# Nanobody contacts with a Flavobacterium DUF695 protein

A loop tryptophan, met by two framework phenylalanines of the starting nanobody, marked this site on a DUF695 domain-containing protein from Flavobacterium. A short helix and several strand residues lay nearby.

Target sequence, possibly a single domain: MMKYYLTFFTIISFTFSTFCQTKEFIKIKLVDFSSVELPPKCGREPFGVALKFELLENLDSTNKGENILIIITCPIEIGVENYKDNSHFKFSRYTDKEEIKMLEKDWNVWSVYENENLPTYWADQIEKIE

Starting nanobody: EVQLVESGGGLVQPGGSLRLSCAASGVTSSGYSMGWFRQAPGKGREFVATHRNYDGDGRTNYADSVKGRFTISRDNAGNSVYLQMNSLRAEDTAVYYCLFQSFEDDDSKRLLQYWGQGTQVTVSS

All structures and binding outcomes were computational estimates, and none was measured. Each round mutated the parent, the best design up to that point. Numbering is sequential along each chain rather than by an antibody scheme, and residues belong to the nanobody unless assigned to the target.

## CDR2 and CDR3 across the site

Round 1 combined T50N, D57T and R110P. T50 had hydrogen-bonded to target N108, D57 had no steady partner, and R110 had lain along target N117, L118 and P119. The variant was predicted to bind far worse and had no reliable pose. Proline may have lacked the reach to follow that loop.

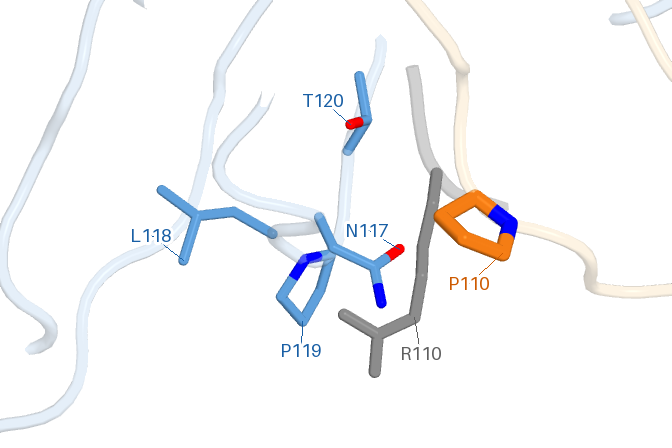
R110P overlaid on the parent's pose near target N117 to T120, with the old side chain gray, the new one orange and target residues blue. In every panel, a dashed line is a polar contact in that particular model; only those that persist from model to model count as bonds in the text.

In round 2, R59K altered the salt-bridge partner of target D106, and F103H replaced a ring resting against target I71, E104 and W122. The result was far inferior by the score, with no dependable placement. Histidine plausibly suited this largely hydrophobic patch poorly.

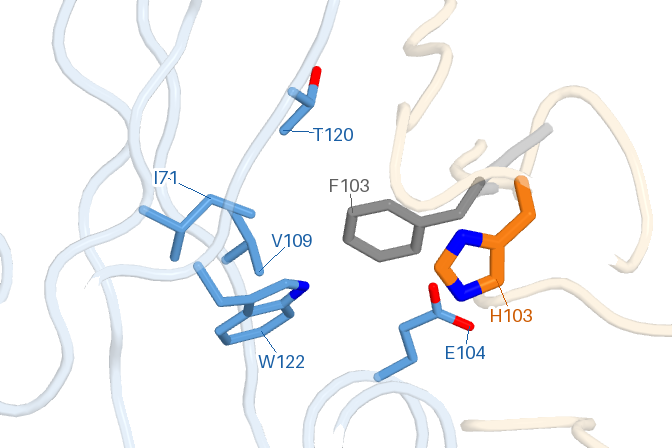
F103H overlaid on the parent's pose near target I71, E104 and W122.

Round 3 tested T50S, R52K, R110G and L111Y. Besides the contacts of T50 and R110, these involved R52's hydrogen bonds to the backbone of target E104, K105 and W107, and L111's packing against target L69 and T120. Predicted binding was far worse. Without a trustworthy pose, the loss could not be traced to one mutation.

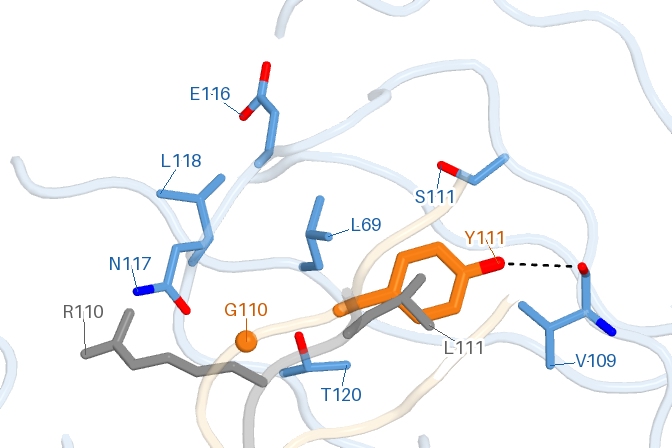
L111Y and R110G near target L69, N117, L118 and T120.

## The end of the target helix

Round 4 introduced R52N, Q101F, S102N and K109G. R52 had bound the helix end, Q101 the backbone of target V109, and S102 nothing steadily. K109 had formed a salt bridge with target E104 and a backbone bond with target T120. The score was about unchanged, and the parent stayed. N52 bonded only to target K105's backbone, F101 met target N108, and G109 made little contact. New packing may have offset the lost bonds.

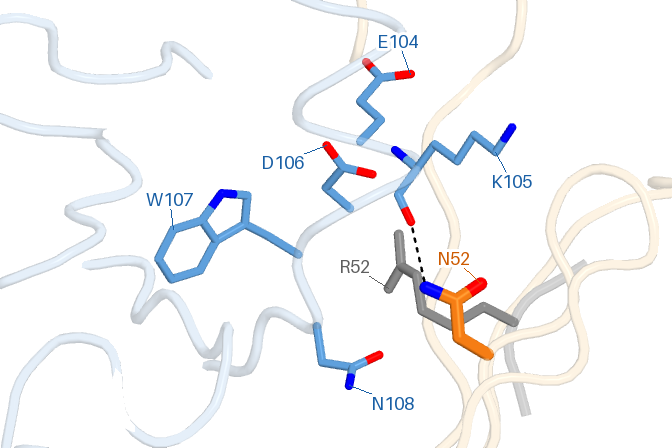
R52N beside target E104 to N108.

Round 5 joined R52N to S33K and Y54W. S33, in CDR1, had lacked a steady contact, and Y54 had leaned on target K105. This design was predicted to bind better and became the parent. K33 reached the backbone of target E104 and W107, replacing the bonds that N52 gave up. W54 covered target E104 and K105 and bonded to the former's backbone. Helix ends expose carbonyl oxygens, which probably suited these donors, although no mutation was isolated.

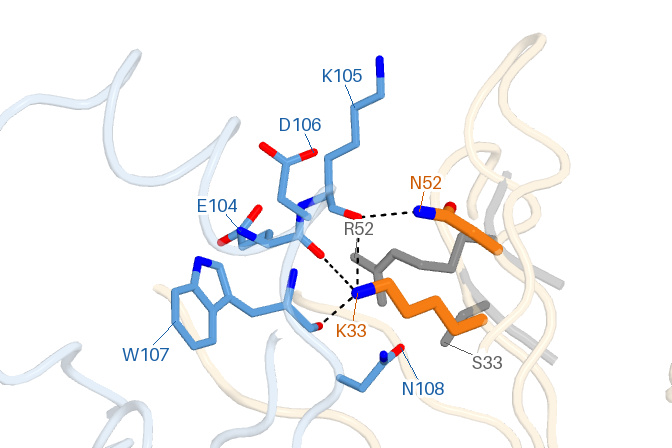
R52N and S33K beside target E104, K105 and W107.

## CDR3 between helix and strands

Round 6 comprised D105N, D107E, L111W and Y114N. Neither aspartate had a steady partner, whereas L111 had contacted target L69 and T120, and Y114 target N115. By the score the variant was far inferior, and its position was uncertain. Tryptophan may have been too bulky for the leucine's place.

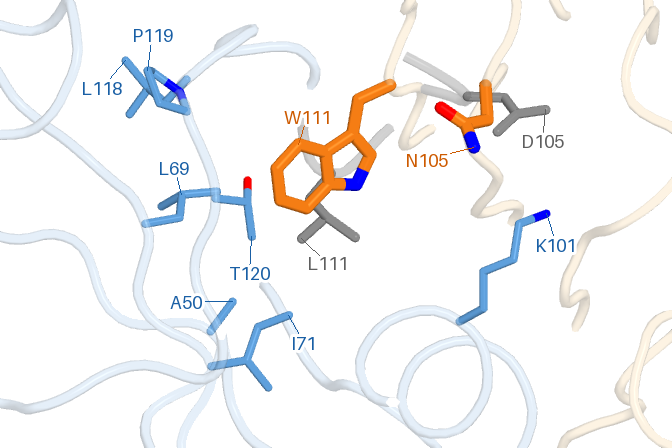
L111W and D105N overlaid on the parent's pose near target L69, K101 and T120.

Q101I, F103Y, K109G and R110V made up round 7. The old residues had engaged, respectively, target V109, the target patch around W122, target I100, E104 and T120, and the target loop at N117. Far worse binding was predicted, with no convincing pose. K109G had been tolerated in round 4, which cast some suspicion on the other three.

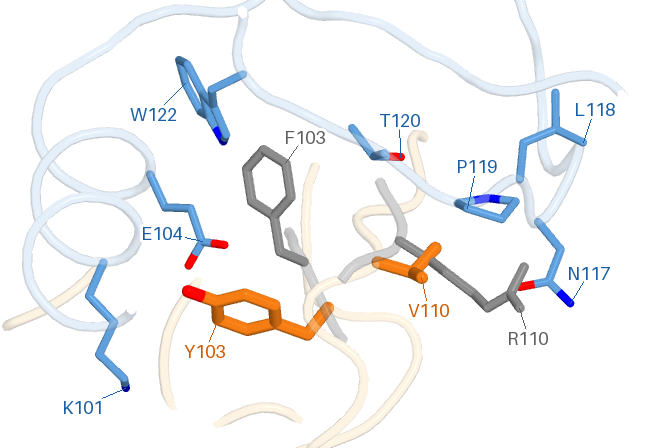
F103Y and R110V overlaid on the parent's pose near target E104, N117 and W122.

Round 8 tried T50I, D105S and K109Y. T50 had only grazed target N108, D105 had no steady contact, and K109 had packed against target I100 and E104, pairing with the latter's charge. The design was inferior by the score. I50 packed against target N108, and Y109 kept the packing and backbone bond but lacked the salt bridge. Framework F47 also lost target P40 and W110, possibly adding to the cost.

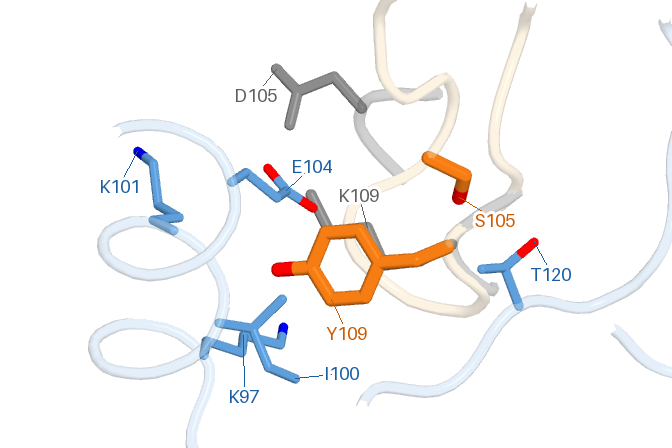
K109Y and D105S near target I100, K101 and E104.

Round 9 repeated T50I, D105S and K109Y on the same parent and added S29F, at a CDR1 position with no steady contact. This variant was predicted to bind better and was carried forward. Y109 now lay against target I100, E104, T120 and W122, with hydrogen bonds to target E104 and W122. Only S29F separated rounds 8 and 9, yet F29 had no steady partner either. The contacts left its role unexplained, though it may have altered the loop conformations.

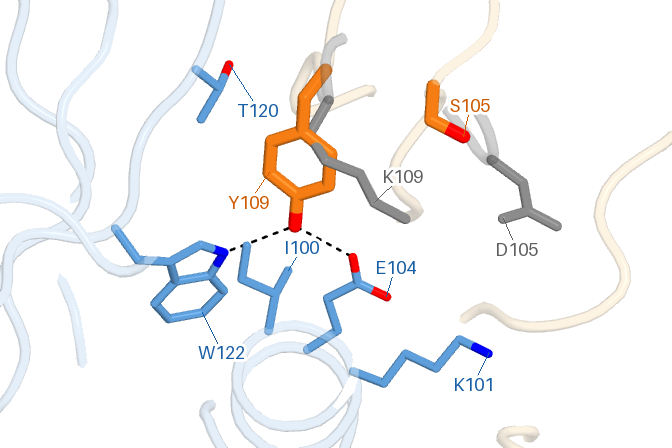
K109Y and D105S near target I100, E104, T120 and W122.

Round 10 changed consecutive residues through S108N, Y109F, R110K and L111G. S108 had brushed target P119, Y109 had bridged helix and strand, R110 had held target N117 and L118, and L111 had met target L69 and T120. The outcome was far inferior by the score, and no pose was dependable. Removing both the tyrosine hydroxyl and the leucine side chain may have loosened this segment.

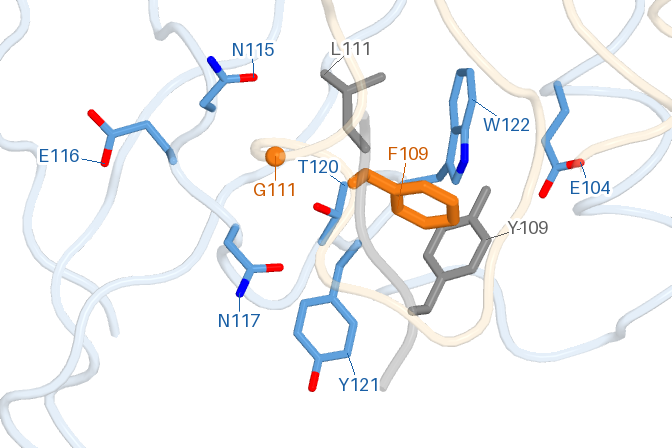
Y109F and L111G overlaid on the parent's pose near target E104, T120 and W122.

## The helix surface and the patch around target W122

Round 11 brought N52Y, D57N and Y109N. N52 and D57 had both contacted target K105, while Y109 had reached from the target helix to target W122. The variant was predicted to bind far worse and could not be placed reliably. Asparagine was probably too small to span the tyrosine's surface, though the CDR2 mutations may have contributed.

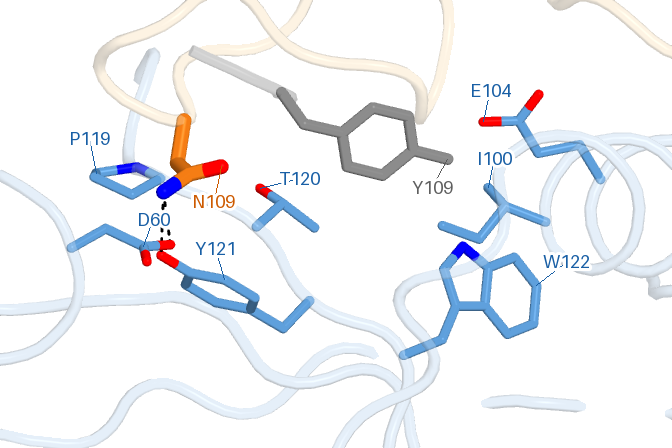
Y109N near target I100, E104, T120 and W122.

Round 12 paired K33Q with F103R. K33 had bonded to target N108 and the backbone of target E104, K105 and W107, and F103 had rested on target I71, E104 and W122. The pair proved far inferior by the score, leaving the pose unresolved. Losing the charge at the helix end, adding one to a hydrophobic patch, or both could have been responsible.

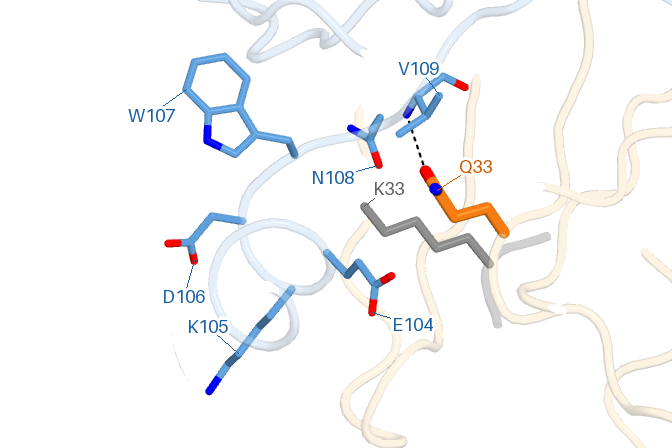
K33Q beside target E104 to N108.

In round 13, R59K and F103W replaced the arginine bound to target K105 and D106 and the ring beside target W122. Binding was predicted to be far worse. K59 made no steady contact, so keeping the charge had not kept the salt bridge. W103 additionally reached target T120, but Y109 lost its packing there and both side-chain hydrogen bonds, suggesting that the larger ring crowded it.

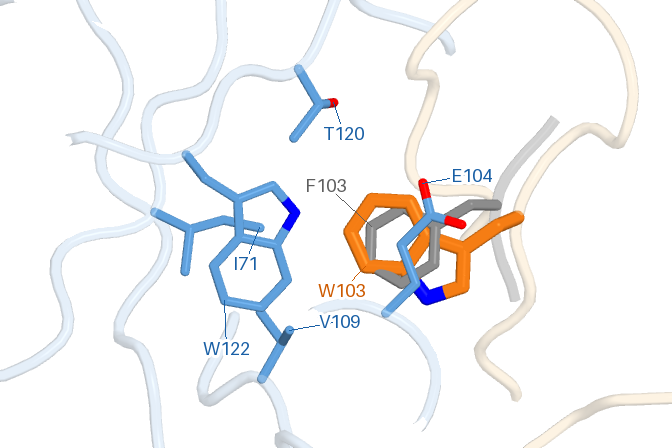
F103W near target I71, E104, T120 and W122.

Round 14 combined R59N, F103H, S108V and R110H. R59 and F103 had the partners just described, S108 had skimmed target P119, and R110 had hydrogen-bonded to target N117. The score marked this design as far inferior. N59 lost the salt bridge, and H110 kept packing but no hydrogen bond. H103 bonded to target E104 but left target I71 and W122, and Y109 also lost target W122. One new polar bond apparently could not repay these losses.

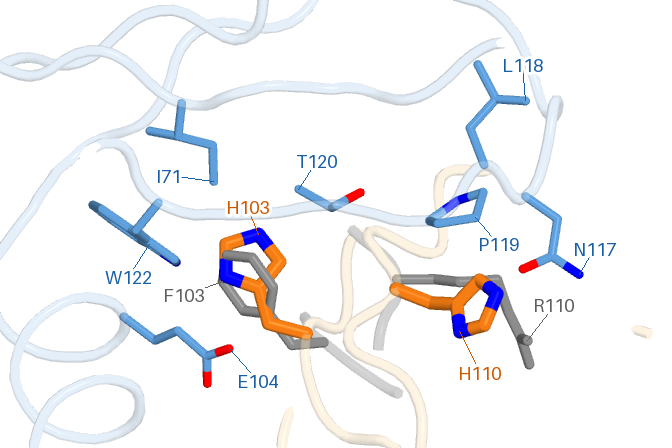
R110H and F103H near target I71, E104, N117 and W122.

Round 15 tested D57F, Y109F and R110Y, at positions that had touched target K105, the target E104 and W122 pair, and target N117 and L118, respectively. Far worse binding was again predicted. F57 had no steady partner, and Y110 packed without hydrogen bonding. F109 retained only target I100 and the backbone bond, hinting that the hydroxyl had helped seat the ring.

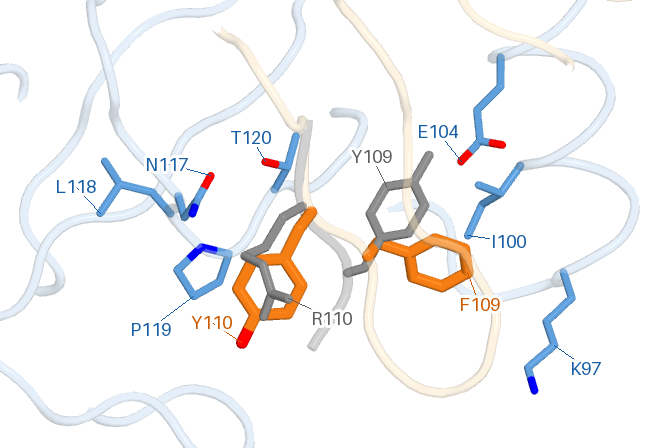
Y109F and R110Y near target I100, E104 and N117 to T120.

## The base of CDR3 and the target loops

Round 16 introduced Q101M and Y114H. Q101 had bonded to the backbone of target V109, and Y114 had packed against target N115. The variant was superior by the score and became the parent. M101 scarcely met target V109, and H114 had no steady contact, so the mutated residues did not explain the gain directly. A small repositioning was possible, since L99 gained target W110, I50 target N108, and F47 target P40.

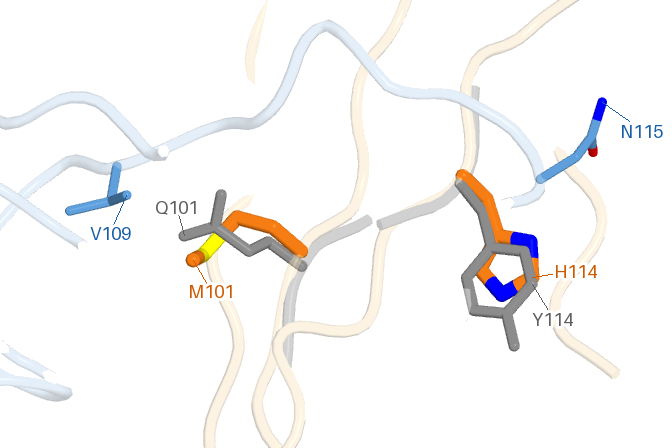
Q101M and Y114H near target V109 and N115.

Round 17 comprised R59K, L99R, S108P and L111N. The old residues had met target D106, W110, P119 (lightly) and S111, respectively, with L111's backbone also bonding to target T120. The design was predicted to bind far worse and lacked a credible pose. Making both leucines polar may have weakened their packing.

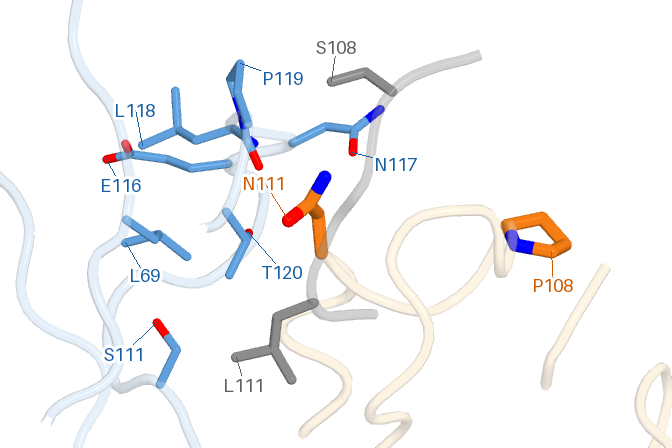
L111N and S108P overlaid on the parent's pose near target S111, P119 and T120.

Round 18 applied R59N, R110V, L111E and Q113H. R59 had paired with target D106, R110 had followed target N117 to P119, and L111 and Q113 had both contacted target S111. The result was far inferior by the score, with no secure placement. Several polar contacts were probably disrupted together.

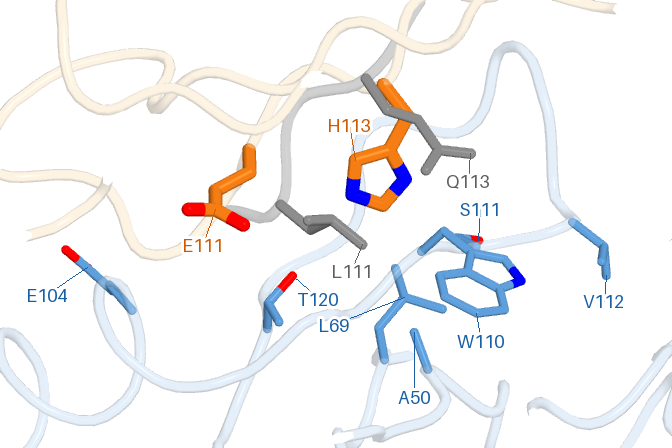
L111E and Q113H overlaid on the parent's pose near target L69, S111 and T120.

## What the predictions favored

The best design came from round 16 and carried S29F, S33K, T50I, R52N, Y54W, Q101M, D105S, K109Y and Y114H. It was predicted to bind far better than the starting nanobody, and its interface was modelled with confidence.

Final nanobody: EVQLVESGGGLVQPGGSLRLSCAASGVTFSGYKMGWFRQAPGKGREFVAIHNNWDGDGRTNYADSVKGRFTISRDNAGNSVYLQMNSLRAEDTAVYYCLFMSFESDDSYRLLQHWGQGTQVTVSS

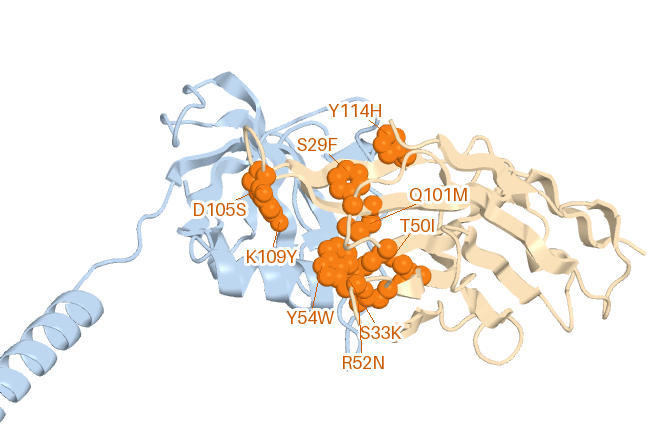
The final complex, with the target pale blue, the nanobody pale orange and side chains that differ from the start as orange spheres.

The predictions favored hydrogen-bond donors at the end of the target helix, supplied by K33 and N52, with aromatic W54 alongside and R59 paired with target D106. Hydrophobic F37, F47 and L99 surrounded target W110. In CDR3, the preferred arrangement set F103 against target I71 and W122, Y109's ring and hydroxyl between target E104 and W122, and R110 along the target N117 loop. The backbones of Y109 and L111 bonded to target T120.

Every variant that replaced R59, F103, R110 or L111 was predicted to bind far worse, even with similar side chains, as was every one that replaced K33 or Y109 once installed. Those mutations always came in groups, so individual costs remained uncertain. The predictions therefore favored keeping these side chains, avoiding polar or larger replacements at 103 and 111, and exploring peripheral positions such as 29, 101 and 114.